A surface rich in alanine and valine offers a binder little to grip: the side chains are short and form no hydrogen bonds, so recognition depends on close fit. The helical site on this target, a carboxymuconolactone decarboxylase-like domain-containing protein from Lentisphaerota, posed that problem for an 85-residue minibinder.

Target sequence: MKNKTAKSCVATSDVIELVAIGASIASNCEPCFKYHFTQARKLGVSNEDIAKAVATAEMVKNAPDREIKKLARKYLGDVKVEKIVMTPCCFSSKSSGCCK

Starting binder: SDDDDDITIIIKVGTFLIVASNFLFNNKKLRKKLGKKGLKKLIKEVVDITTSIASKSLKNPKAKRKLKKLATKLAKAILKEIDND

In silico complex, binder last:
């Protein structure tokens, strides 16, 4: 029996390191990013794929909170977000009723 | 404050984990290659490494516990959806 052909372990290692890179961006952990970038390169993950993982994490960080919270509610359920009570309507110049 | 930063990190990391897990679950090539058991194992490892990384950025031990609880709940929900598919 032959295990010469890379099975799910090799493919999952690539995915795991790409996710770790994204998580490093999402959590602002520079040492984590450096380490997992190096690990991904050792596995032969291209810089192009790493850049895609970084861009995905940056998109999540910059996405409108409303869309992200809808997705999070599907899975998180019980998470309380204390900061929601501090939602400032005055930051929007388009809302004339709040600021002026 | 450090508490506000920790809450922000938990939300962003949890959101990233949901997005990443959705991407993996909906990837037809990956599902066909791994099968249901392989995909579940991959999701567990993704959750574990994301939680480990994010915990290093948290300053409050209470926030670390909240992150772990969040990650566990997310993993259970995602694994259950994979079983239902």
């Amino acid at each position: 029996m032959k295990n010469k052909t890379a099975k799910s372990c090799v493919a999952t290692s690539d995915v795991i390191e790409l996710v770790a890179i994204g998580a490093s961006i999402a959590s602002n952990c520079e040492p984590c990013f450096k380490y997992h970038f190096t690990q991904a390169r050792k596995l032969g993950v291209s810089n192009e794929d790493i850049a895609k993982a970084v861009a995905t994490a940056e998109m999540v960080k910059n996405a409108p909170d409303r869309e992200i919270k809808k997705l999070a509610r599907k899975y998180l359920g019980d998470v309380k977000v204390e900061k929601i009570v501090m939602t400032p309507c005055c930051f929007s110049s388009k809302s004339s009723g709040c600021c002026k | 404050s450090d508490d506000d930063d920790d809450i922000t990190i938990i939300i962003k990391v949890g959101t990233f984990l949901i997005v990443a897990s959705n991407f993996l679950f909906n990837n037809k090539k990956l599902r066909k290659k791994l099968g249901k058991k392989g995909l579940k194992k991959l999701i567990k490892e993704v959750v574990d490494i994301t939680t480990s990384i994010a915990s290093k950025s948290l300053k409050n031990p209470k926030a670390k516990r909240k992150l772990k609880k969040l990650a566990t709940k997310l993993a259970k929900a995602i694994l259950k959806e994979i079983d239902n598919d």

Every structure and verdict here came from calculation, and no affinity was measured. Each mutant carried two binder substitutions and was compared with the template, the best design up to that point.

### Positions 23 and 57

The first mutant combined F to I at position 23 with S to Q at position 57. F23 had no steady partner, while S57 hydrogen-bonded to the backbone of target S27.

Predicted affinity was higher, and this became the template. Q57 bonded to the backbone of target N28 and lay against S27 and C29, while I23 grazed target T56. The longer amide may have suited that loop, though either substitution could have been responsible.

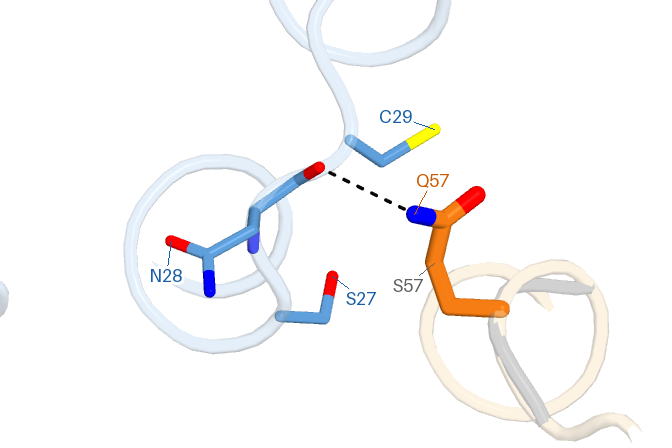
S to Q at position 57 beside target S27, N28 and C29, with the old side chain gray, the new orange and target residues blue. These views use one predicted model apiece and draw its polar contacts as dashes; only those that persist from model to model count as bonds in the text.

### Positions 19 and 26

V to E at position 19 altered a contact with target V60, and N to R at position 26 changed a residue with no steady partner.

Predicted affinity was essentially unchanged, and the template stayed. E19 met target M59 and V60, perhaps using its methylenes in place of valine. R26 remained unengaged.

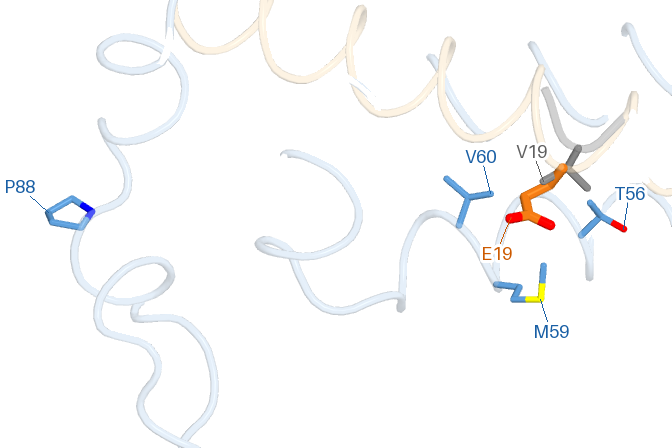
V to E at position 19, near target M59 and V60.

### Positions 49 and 57

I to L at position 49 accompanied Q to N at position 57. I49 had rested on target I16, and Q57 on target S27 through C29.

The calculation strongly disfavored the pair, which was dropped. No reliable binding arrangement emerged, so neither altered branching nor a shorter amide could be singled out.

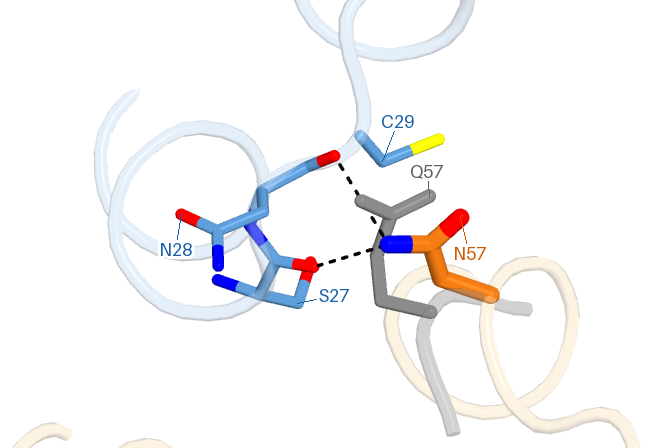
Q to N at position 57, near target S27, N28 and C29.

### Positions 53 and 73

Next came I to M at position 53 and K to H at position 73. I53 sat among target A20, A23, C32 and H36, whereas K73 only brushed target Y75 through G77.

This was a far poorer predicted binder, with no dependable placement, and was discarded. Longer, unbranched methionine may have fitted badly in isoleucine's niche.

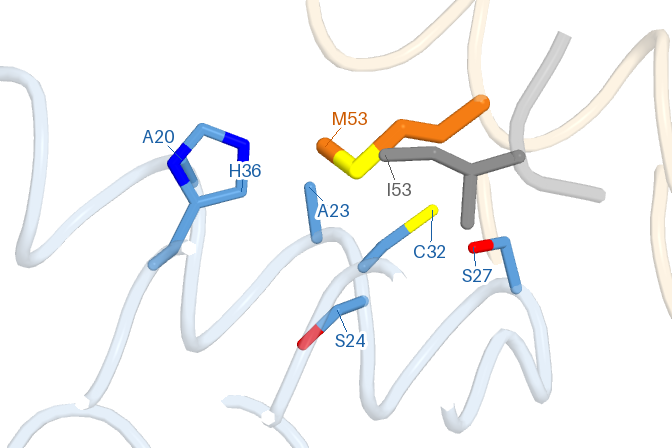
I to M at position 53, among target A20, A23, C32 and H36.

### Positions 11 and 16

I to V at position 11 was paired with F to L at position 16. I11 touched target I68, and F16 covered target V19, G22, A23, A26, A57 and V60.

Predicted affinity was much lower, and the template stood. The complex could not be modelled with confidence, but leucine plausibly failed to fill the space that small target residues left for a ring.

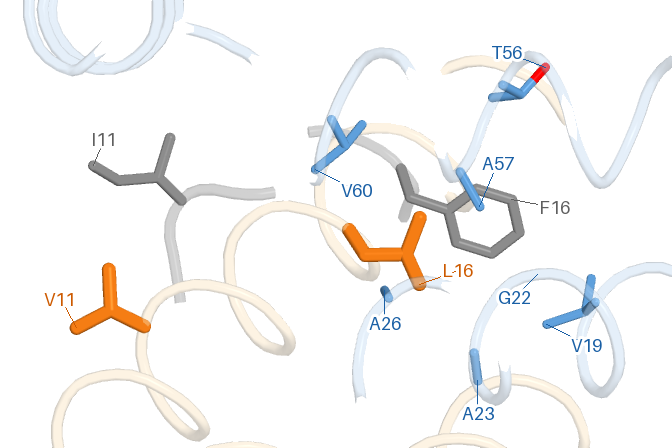
F to L at position 16 and I to V at position 11, with target G22, A23, A26 and V60.

### Positions 12 and 56

This mutant carried K to Y at positions 12 and 56. K12 had lain against target K61 and hydrogen-bonded to its backbone, while K56 scarcely reached target C32.

The calculation strongly favored it, and both tyrosines entered the template. The binder shifted, with Y12 against target A26 and K61 and Y56 against target C29 and C32, while binder I18 left target Y75. Added ring packing and relief of lysine–lysine repulsion were both plausible causes.

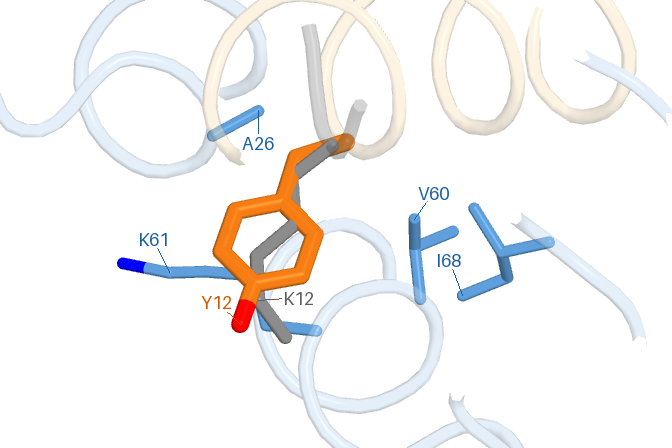
K to Y at position 12, near target A26 and K61.

### Positions 11 and 46

I to T at position 11 changed a residue now without a steady partner, and V to A at position 46 trimmed one touching target V19.

The calculation showed no clear preference, so neither was kept. In a shifted complex, T11 grazed target V81 and A46 still met target V19. Binder I49 gained contact with target I16 and A20, possibly compensating for the lost bulk.

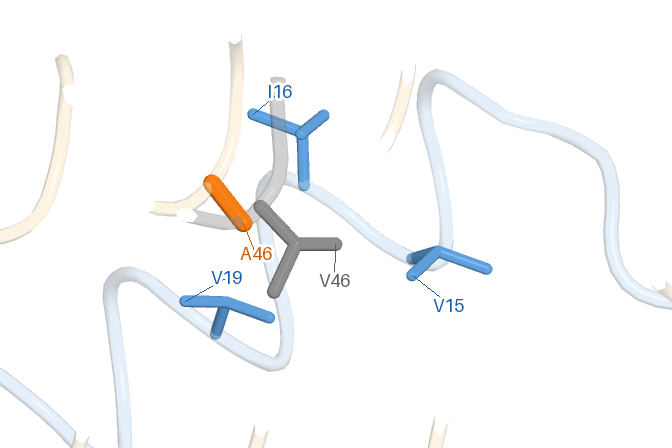
V to A at position 46, near target V15, I16 and V19.

### Positions 12 and 23

Y to K at position 12 and I to F at position 23 restored two starting residues. Y12 had contacted target A26 and K61, and I23 had skimmed target T56.

A much poorer predicted binder resulted and was set aside. The binder moved: K12 met target I68, F23 found no steady partner, and binder F16 lost target T56. Renewed positive charge, extra bulk at 23, or both may have displaced it.

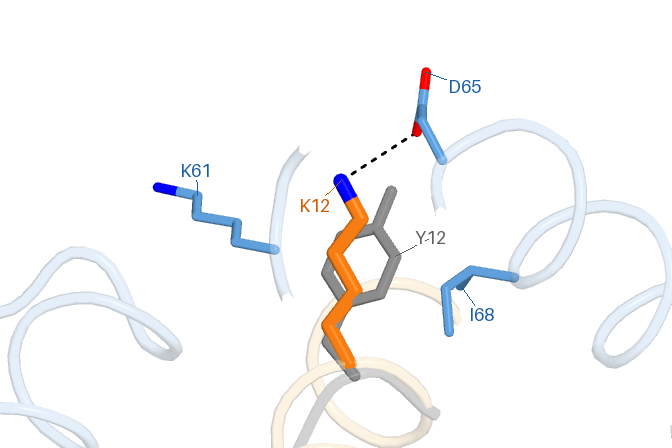
Y to K at position 12, near target K61, D65 and I68.

### Positions 34 and 73

L to Q at position 34 came with K to W at position 73. L34 leaned on target T12, while K73 had no lasting contact.

Predicted affinity was lower, leaving the template in place. Q34 met target V10 instead, and W73 engaged nothing. A polar amide may have been a poor replacement for leucine's nonpolar packing.

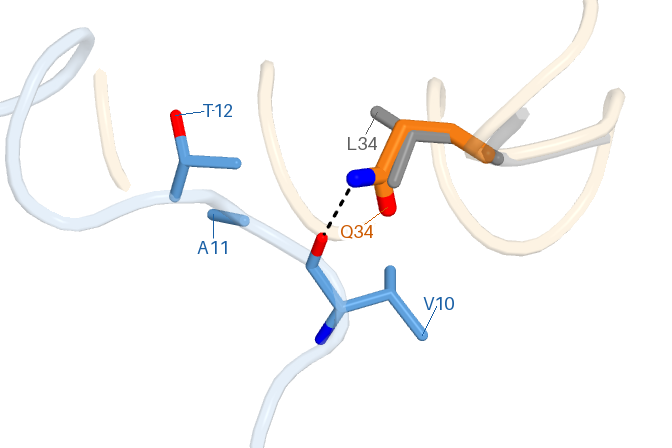
L to Q at position 34, near target V10, A11 and T12.

### Positions 13 and 74

V to P at position 13 was joined by L to A at position 74. V13 lay on target A26 and S27, and L74 had no steady partner.

The mutant was heavily disfavored by the calculation and rejected. It had no trustworthy placement, possibly because proline, lacking a backbone NH, distorted the binder's first helix.

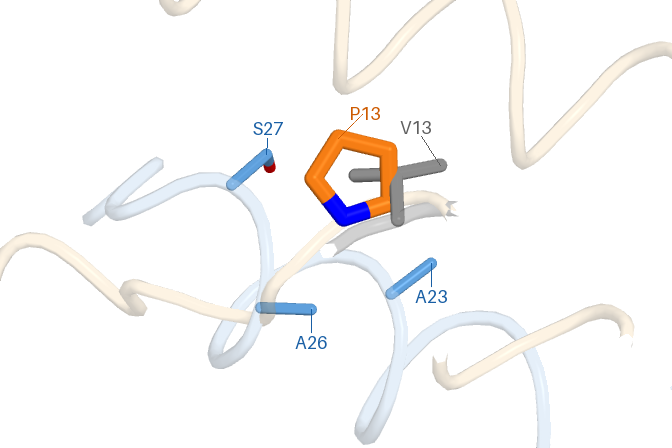
V to P at position 13, overlaid on the template complex near target A23, A26 and S27.

### Positions 19 and 57

Here V to I at position 19 accompanied Q to N at position 57. V19 touched target V60, and Q57 bonded to the backbone of target N28.

Predicted affinity held about level, and the template was retained. I19 lightly touched target T56, M59 and V60, while N57 bonded to the backbones of target S27 and N28. The shorter amide apparently sufficed, casting suspicion on leucine at position 49 in the earlier pairing.

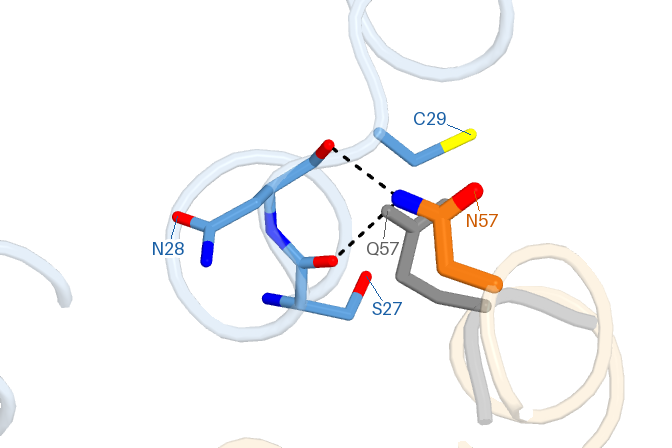
Q to N at position 57, beside target S27, N28 and C29.

### Positions 20 and 49

A to D at position 20 was combined with I to V at position 49. Binder A20 had no steady contact, and I49 loosely bordered target I16, V19, A20 and H36.

Predicted affinity was far lower, and neither was adopted. D20 grazed target V19 and T56, V49 met target I16, and binder F16 lost target T56. A carboxylate in largely nonpolar surroundings was probably costly, though shortening residue 49 could also have hurt.

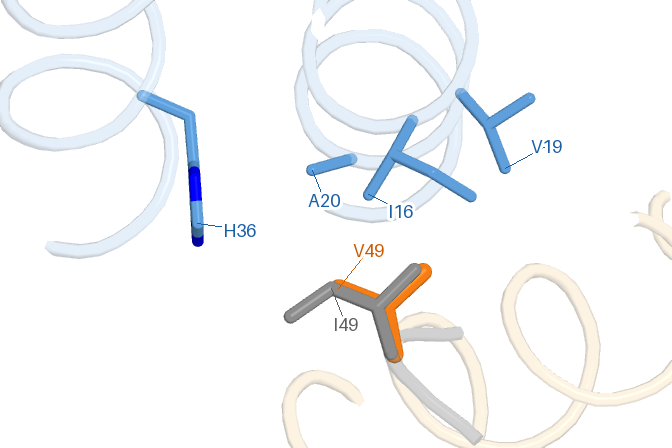
I to V at position 49, near target I16, V19, A20 and H36.

### Positions 1 and 46

S to G at position 1 altered the free terminus, while V to A at position 46 again shortened a neighbor of target V19.

The mutant was a comparable predicted binder and was not carried forward. G1 stayed free and A46 kept its partner, suggesting that alanine was enough. Binder L30, I49 and I53 gained contacts with target V10, I16 and S24, respectively.

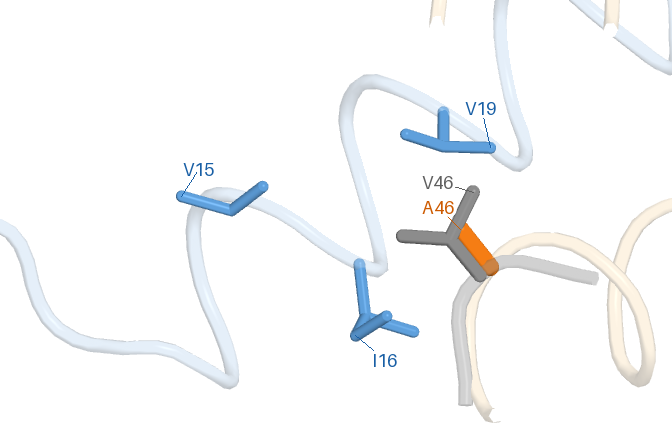
V to A at position 46, beside target V15, I16 and V19.

### Positions 3 and 66

D to E at position 3 and K to R at position 66 involved residues without steady target contacts.

The calculation was indifferent, and the template remained. Both replacements preserved charge and stayed unengaged, which likely explained the result.

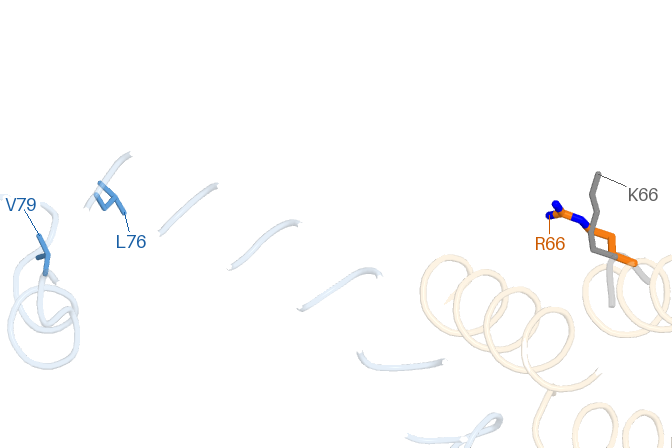
K to R at position 66, with target L76 and V79.

### Positions 11 and 12

I to E at position 11 came with Y to N at position 12. I11 lacked a steady partner, and Y12 rested on target A26 and K61.

This was a better predicted binder and became the template. The binder shifted, N12 retained only target K61, and E11 made no lasting contact. The contacts did not explain the gain, though longer-range attraction between glutamate and basic target residues was possible.

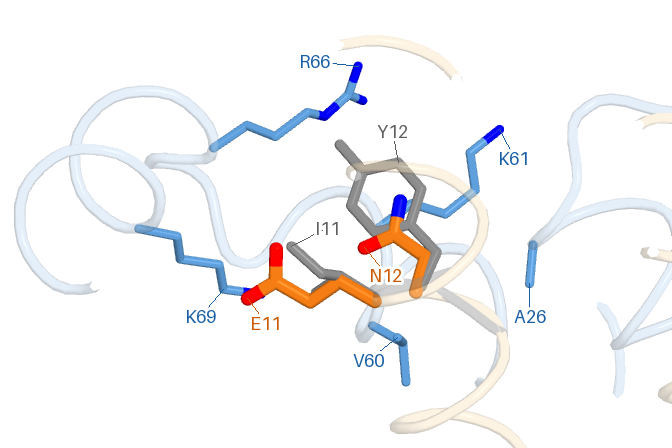
Y to N at position 12 and I to E at position 11, with target A26, K61, R66 and K69.

### Positions 12 and 23 revisited

N to R at position 12 changed the neighbor of target K61, and I to A at position 23 shortened a side chain brushing target T56.

The calculation disfavored the mutant, which was not kept. In a shifted complex, R12 placed its positive charge near target K61, and A23 had no steady contact. Repulsion, lost packing or both probably outweighed new contacts from binder I49 to target I16 and H36.

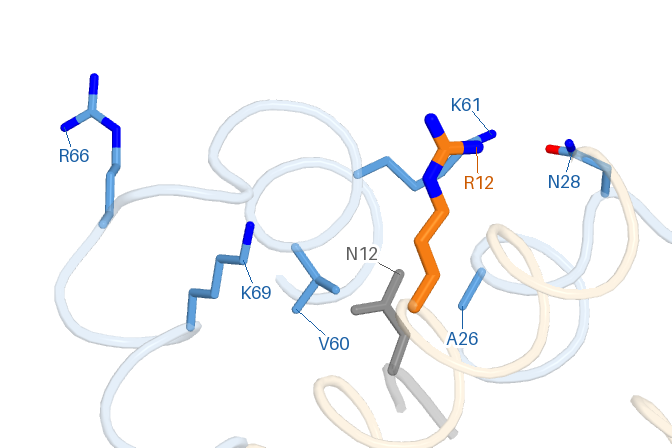
N to R at position 12, near target A26, V60 and K61.

### The resulting design

The best design carried E11, N12, I23, Y56 and Q57. It was a far better predicted binder than the start, with a confidently modelled interface.

Final binder: SDDDDDITIIENVGTFLIVASNILFNNKKLRKKLGKKGLKKLIKEVVDITTSIASYQLKNPKAKRKLKKLATKLAKAILKEIDND

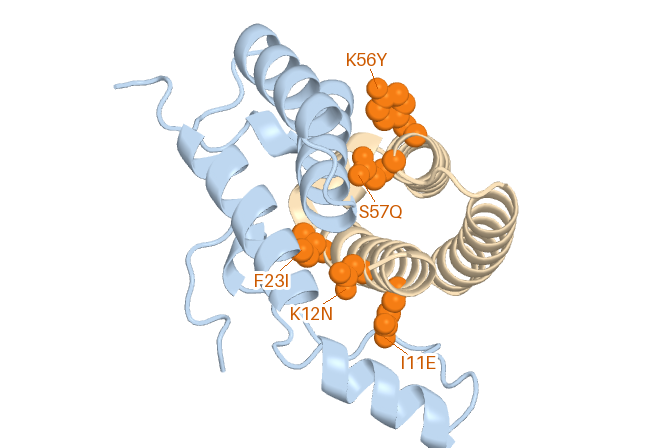
The final complex, with the target pale blue, the binder pale orange and side chains differing from the start as orange spheres.

The predictions favored a nonpolar core over the target's small residues: an aromatic ring at binder position 16 over target G22, A23 and A26, and branched isoleucine at 53 between target A20, A23, C32 and H36. Binder V13, L34 and I49 flanked this core, and isoleucine was the preferred residue at 23. Near target N28 and C29, the favored binder offered tyrosine at 56 and a backbone-bonding amide at 57. Opposite target K61, it presented an uncharged residue at 12, best as asparagine alongside glutamate at 11. Positions 19 and 46 tolerated the changes tried.

Disfavored mutants carried positive charge at 12, proline at 13, aspartate at 20, glutamine at 34, or reshaped side chains at 16, 49 or 53. Because substitutions came in pairs, each of these preferences remained an inference.